Biochemist: The site on this heat-shock protein from unclassified Candidatus Omnitrophota mixes charged and nonpolar groups across strands and loops. How does a nanobody cover it while compensating polar groups for the water they lose?

The target: MWRFIMENEILKPTVCPNVLVKHDDKNEGLDVEVDLPAVDKNKIDLTLGESGFCVYAERDDEKYEGCFHLAHLVNKNKAKAKYENGLLKFNVPFKESIKEKNIRIE

The starting nanobody: EVKLVESGGGLVQPGGSLRLSCAASGSISGIHIVGWYRQTPGKQRDLVADIFRNGVTNYGDSVKGRFTISRDNTKNTVYLQMNSLKPEDTAVYYCYGVGMLGGEYWGQGTQVTVSS

Computed backbone of the complex, before any changes:
Amino acid sequence: MWRFIMENEILKPTVCPNVLVKHDDKNEGLDVEVDLPAVDKNKIDLTLGESGFCVYAERDDEKYEGCFHLAHLVNKNKAKAKYENGLLKFNVPFKESIKEKNIRIE
Amino acid sequence: EVKLVESGGGLVQPGGSLRLSCAASGSISGIHIVGWYRQTPGKQRDLVADIFRNGVTNYGDSVKGRFTISRDNTKNTVYLQMNSLKPEDTAVYYCYGVGMLGGEYWGQGTQVTVSS
Repeated sequence: MWRFIMENEILKPTVCPNVLVKHDDKNEGLDVEVDLPAVDKNKIDLTLGESGFCVYAERDDEKYEGCFHLAHLVNKNKAKAKYENGLLKFNVPFKESIKEKNIRIE
Repeated sequence: EVKLVESGGGLVQPGGSLRLSCAASGSISGIHIVGWYRQTPGKQRDLVADIFRNGVTNYGDSVKGRFTISRDNTKNTVYLQMNSLKPEDTAVYYCYGVGMLGGEYWGQGTQVTVSS
């Protein structure tokens, strides 16, 4: 029995995952949930920048792929992520306190 | 290994324009987020603009409407078109990228000076 395994990756549909973003309980950062059912957690690629993130993951019959803008700049170096029960969850603090600076009035 | 090299900086009058280029000397296909930061002496680097692999762009509030980021994958190059330049845009501009495994890449910087 002969199989063409090298084309299997091209035949899988690519789907944009569902994402939920909300402020965390202390309003110091964002809680993010990405719906990635039945993926191998060792094959999840989460790329985080200050303005948003990209996620890539794969399961037997689908690829998940998407990039998402975050409304607030975040401290990407302090993100913590876990994957459980088909959900990738991470928290990322805001880059800095929003109590901003005054523009000098002349 | 990806190396980022900026060019296009210089001295320009207020209201003028410059176009910065960031050329990658390796495969840029593994970089999901690429963009520009700027830094003035004594301050942290601030995000100016970035572009995601899927084409989504983001801009800092102070440059929105005046700057445009674009990506030419055939040339492994990202551009920052800077219009209506102001003295407060004076800074060193750094190209910046983030790869699939969280690897960060920084250029060496190019000076932009907006002065009459």

Structural biologist: All structures and binding effects here come from computation, not measurement. Numbering runs sequentially along each chain, with no antibody scheme. Our first baseline, the starting design, has no reliable pose.

Biochemist: Is R53Y+G99P, in CDR2 and CDR3, harmful or helpful?

Structural biologist: Harmful, by prediction. Neither version docks convincingly, so contacts cannot explain why.

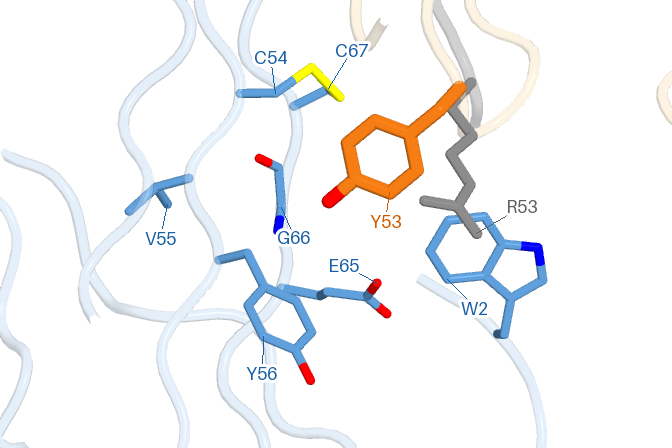
R53Y near target Cys54, Tyr56 and Glu65, with the old side chain gray, the new orange and target residues blue. Here and below, any dashes link polar atoms that lie close in one sampled model; the description keeps to bonds found in a majority of the models.

Biochemist: How would D50E in CDR2 change the interaction?

Structural biologist: It is predicted to weaken it. The acid gains a methylene, but the pose stays uncertain and the cause unclear.

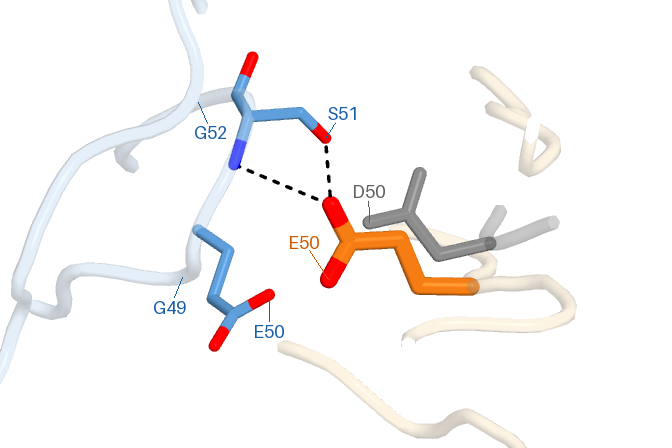
D50E near target Glu50 and Ser51.

Biochemist: Is H32N+M100R a stronger binder than the baseline?

Structural biologist: Yes, predicted stronger, and a pose emerges. In CDR1, Asn32 hydrogen-bonds to target Thr47 and touches Cys54. In CDR3, Arg100 pairs with target Asp45, lies against Tyr56 and makes a backbone hydrogen bond to Thr47. Matched polar groups may anchor the loops, though neither change can claim sole credit. Both stay.

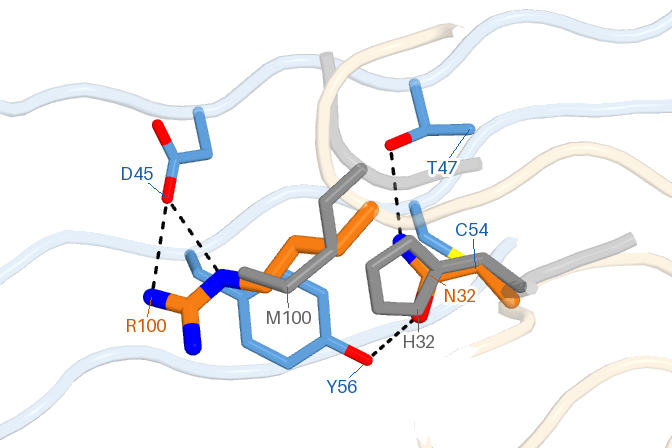
H32N+M100R with target Asp45, Thr47, Cys54 and Tyr56.

Biochemist: Does G102Q in CDR3 strengthen the hold?

Structural biologist: Yes, in the model. Glycine makes no lasting contact, whereas glutamine rests against target Leu48 and hydrogen-bonds to its backbone, as a long amide is well suited to do. Binder Asn58 also gains a hydrogen bond to target Ser51. Gln102 joins the baseline.

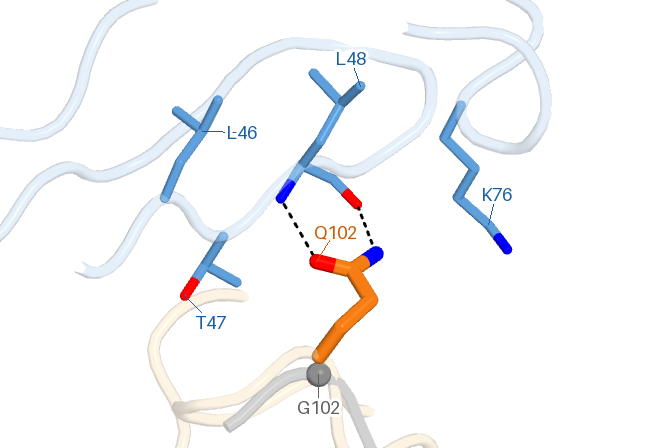
G102Q beside target Thr47 and Leu48.

Biochemist: Does I33L+E104Y help or harm the complex?

Structural biologist: The predicted harm is large, and the pose becomes unreliable. CDR1's Ile33 only grazes the target around Thr47, while CDR3's Glu104 forms a salt bridge with target Lys76. Tyrosine cannot supply that charge, though leucine's different branching may also matter.

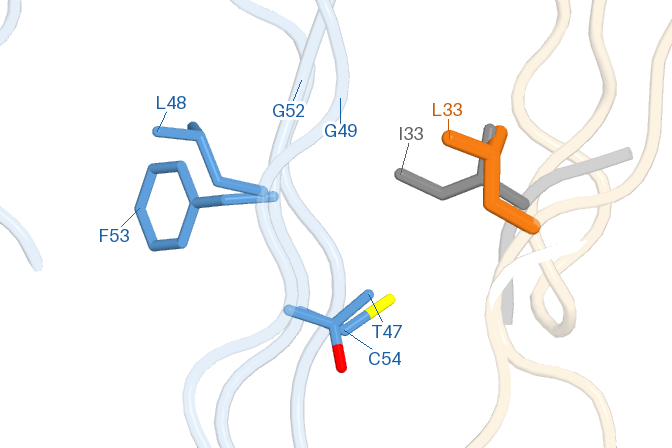
I33L near target Thr47, Leu48 and Phe53.

Biochemist: What would Q102I+E104Y do to the interaction?

Structural biologist: Weaken it greatly, by prediction, again leaving no dependable pose. Both the amide that bonds to target Leu48 and the acid that pairs with Lys76 are gone, and either loss could be responsible.

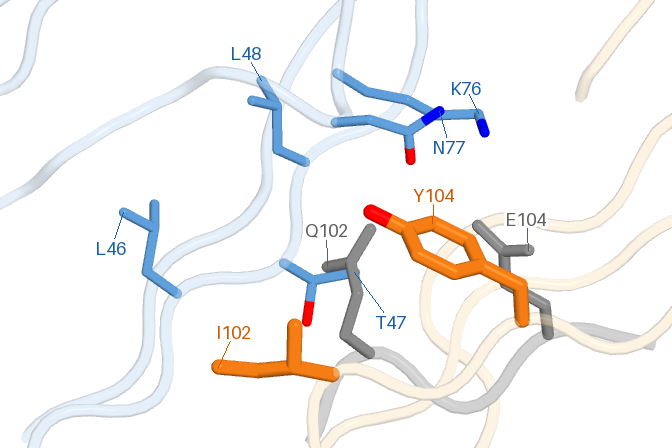
Q102I+E104Y near target Leu48 and Lys76.

Biochemist: Does the R100N variant bind more strongly?

Structural biologist: No, it is predicted to be about equivalent. In this baseline Arg100 simply lies against target Asp45, and the shorter asparagine just brushes it. Positive charge seems dispensable here, but we keep arginine.

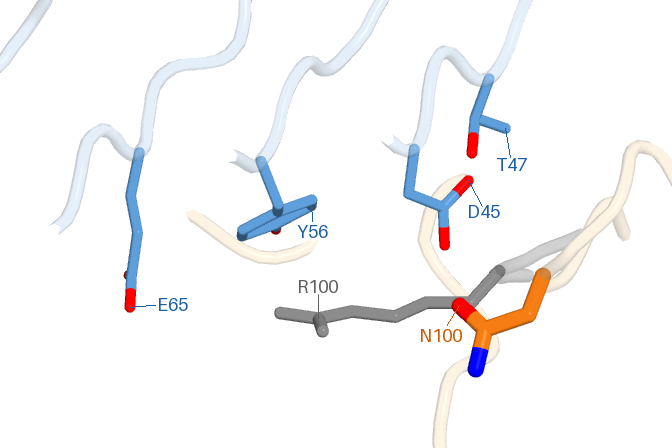
R100N near target Asp45 and Tyr56.

Biochemist: Does F52D+G99N tighten the grip?

Structural biologist: No, modelled binding is much weaker, with no trustworthy pose. CDR2's Phe52 covers target Gly52 and Cys67, a patch where burying aspartate would probably be costly. Gly99 skims target Thr47, where a side chain might not fit.

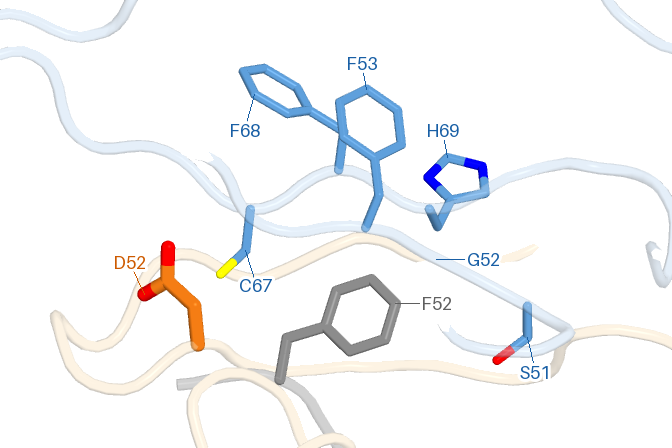
F52D near target Gly52, Phe53 and Cys67.

Biochemist: Is Y96F+L101N in CDR3 helpful or harmful?

Structural biologist: Neither; the prediction is roughly neutral. Position 96 loses a faint contact with target Lys76, and Asn101 grazes Asp45 as leucine does. Such marginal contacts seem to matter little. The baseline stands.

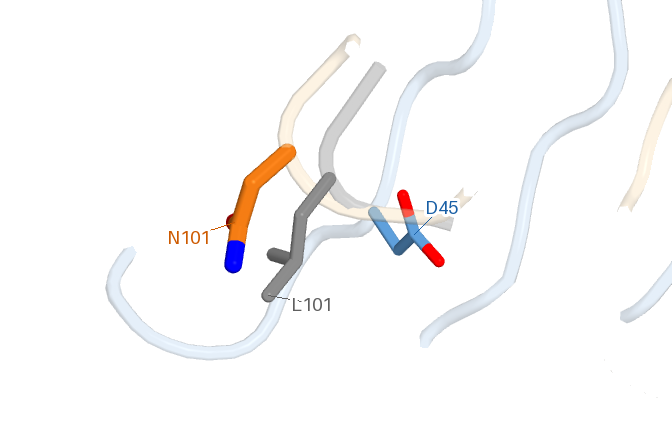
L101N beside target Asp45.

Biochemist: How would R100M+Q102I affect binding?

Structural biologist: It is expected to weaken it sharply. Methionine still lies against target Asp45, and binder Arg53 now meets Tyr56, but Ile102 loses both the packing and the hydrogen bond at Leu48. Since position 100 tolerates neutral asparagine, I suspect the missing glutamine.

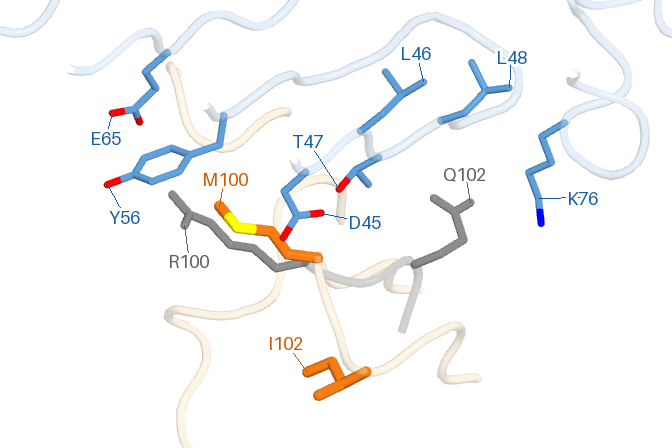
R100M+Q102I near target Asp45, Leu48 and Tyr56.

Biochemist: Is V56I+V98I stronger than the baseline?

Structural biologist: Yes, by prediction. In CDR2, Ile56 just reaches target Cys67 and His69, where valine has no steady contact. In CDR3, Ile98 sits against Thr47 as valine does. The extra carbons may fill small gaps. Both carry forward.

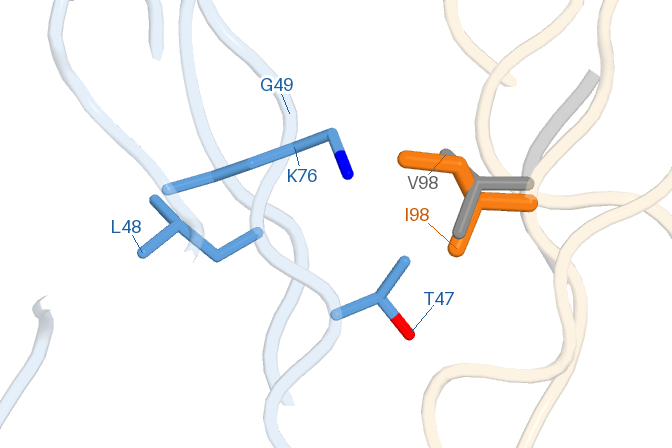
V98I near target Thr47 and Lys76.

Biochemist: Does R100P+E104A strengthen the hold?

Structural biologist: No, computed binding falls steeply. In the current baseline Arg100 has a salt bridge to target Asp45, and Glu104 has one to Lys76. This step removes both, and proline may also distort the loop.

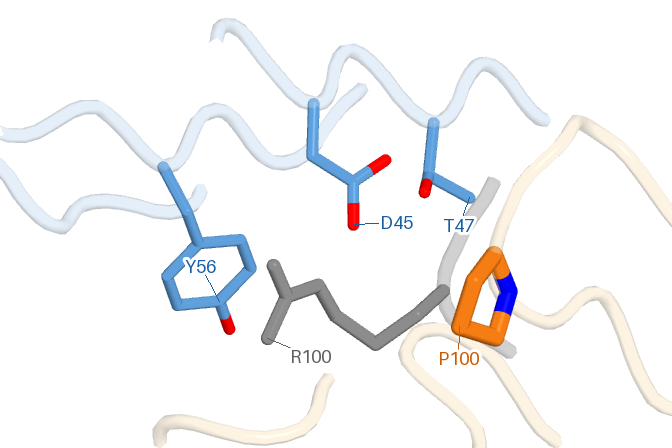
R100P near target Asp45, Thr47 and Tyr56.

Biochemist: Is R53S+L101F harmful or helpful?

Structural biologist: Very harmful, in the model. Arg53's light contacts with target Tyr56, Glu65 and Cys67 vanish, as does the backbone hydrogen bond from Leu101 to Asp45. Phenylalanine keeps the same backbone groups, so perhaps its bulk displaces the loop, though serine may share the blame.

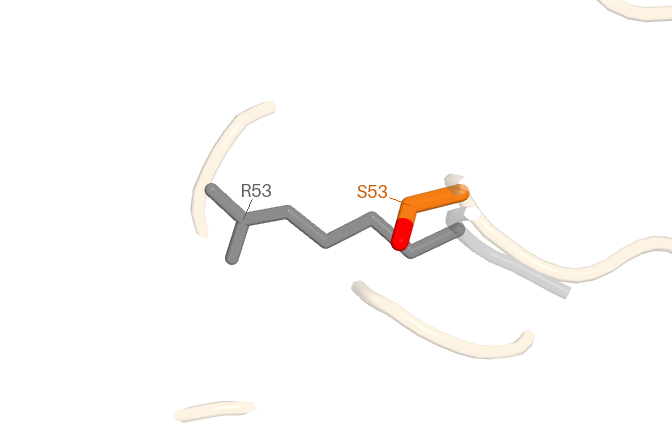
R53S, with the old binder laid onto the new pose and no target residue close enough to draw.

Biochemist: How would F52M+R100E alter the interaction?

Structural biologist: It is predicted to weaken it. Met52 keeps phenylalanine's contacts with target Gly52 and Cys67 and adds Cys54 and Phe68. Glu100, however, puts negative charge beside Asp45 in place of a salt bridge, so repulsion is the likelier cause.

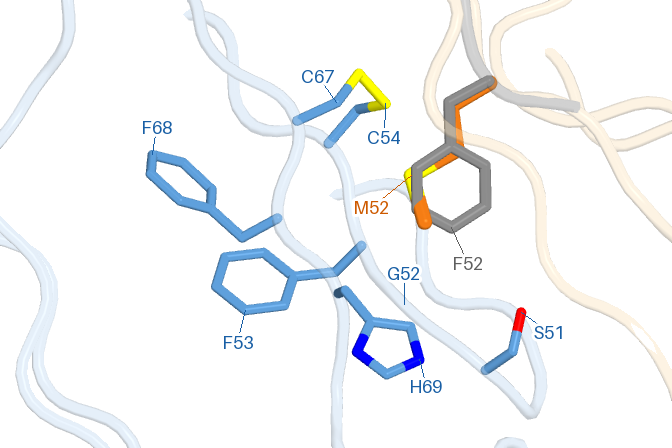
F52M among target Gly52, Cys54, Cys67 and Phe68.

Biochemist: Is N58F+G103A a stronger binder?

Structural biologist: Yes, as modelled. CDR2's Asn58 gives up hydrogen bonds to target Ser51 and His69, while phenylalanine packs against Ser51 and Leu73. Binder Phe52 also gains contact with target Phe53 and His69, and binder Ile56 with Phe68. Broader nonpolar packing may outweigh the lost bonds. Ala103 has no steady contact, like the glycine, but could stiffen CDR3. We keep both.

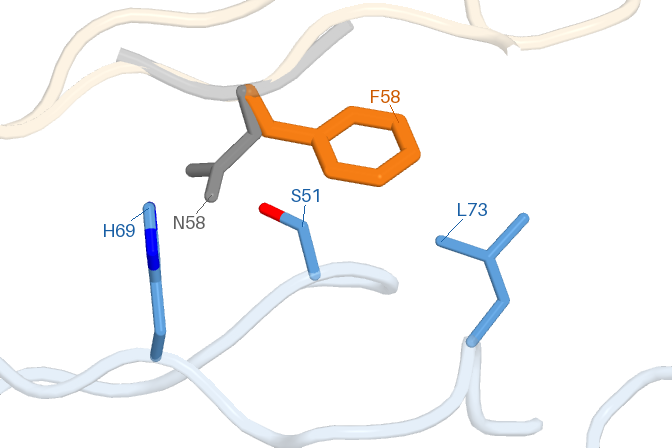
N58F with target Ser51, His69 and Leu73.

Biochemist: Does D50P+R53K strengthen binding?

Structural biologist: No, predicted binding gets weaker. Lys53 gains a salt bridge to target Glu65, and binder Phe58 reaches His69, but Pro50 loses aspartate's hydrogen bond to Ser51. Binder Asn32 also lets go of target Tyr56, and Phe52 of His69. The new bridge apparently cannot repay those losses.

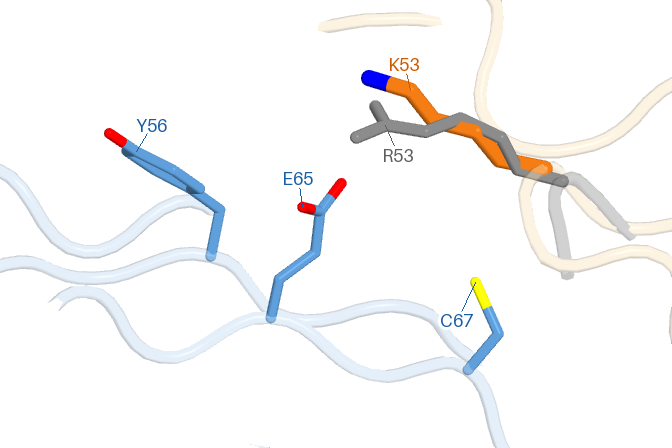
R53K near target Tyr56, Glu65 and Cys67.

Biochemist: Which design comes out best overall?

Structural biologist: The one carrying H32N+V56I+N58F+V98I+M100R+G102Q+G103A. It has a confident pose and is predicted to bind far better than the start.

Its sequence: EVKLVESGGGLVQPGGSLRLSCAASGSISGINIVGWYRQTPGKQRDLVADIFRNGITFYGDSVKGRFTISRDNTKNTVYLQMNSLKPEDTAVYYCYGIGRLQAEYWGQGTQVTVSS

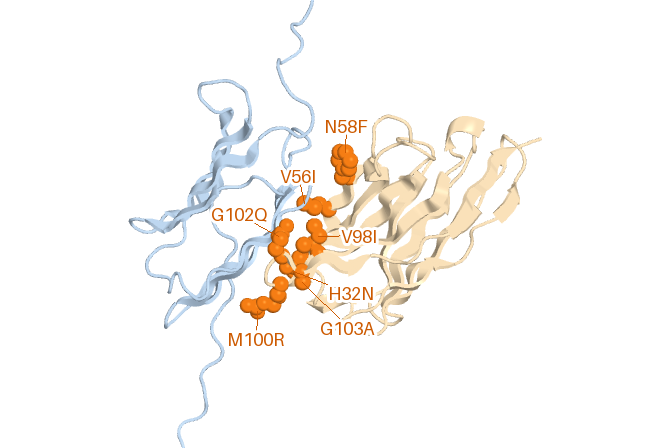
The final complex, with the target pale blue, the binder pale orange and side chains that differ from the start as orange spheres.

Biochemist: So what does this target want from a binder?

Structural biologist: The predictions favor matched polar contacts beside a nonpolar patch. Gln102 has the clearest support, with an amide that reaches the target's Leu48 backbone. Asn32 bonds to target Thr47 and Tyr56, Asp50 to Ser51, and framework Tyr37 to Glu50. Glu104 pairs with target Lys76 and Arg100 with Asp45, although asparagine at 100 is tolerated in an earlier baseline.

For packing, they favor nonpolar side chains at binder positions 52, 56 and 58, over target Cys67, Phe68, His69 and Leu73, plus Ile98 against Thr47. They disfavor lengthening Asp50 and, judging only from combined changes, acids at 52 or 100, prolines at 50, 99 or 100, an aromatic ring at 101, and losing the amide at 102 or the acid at 104.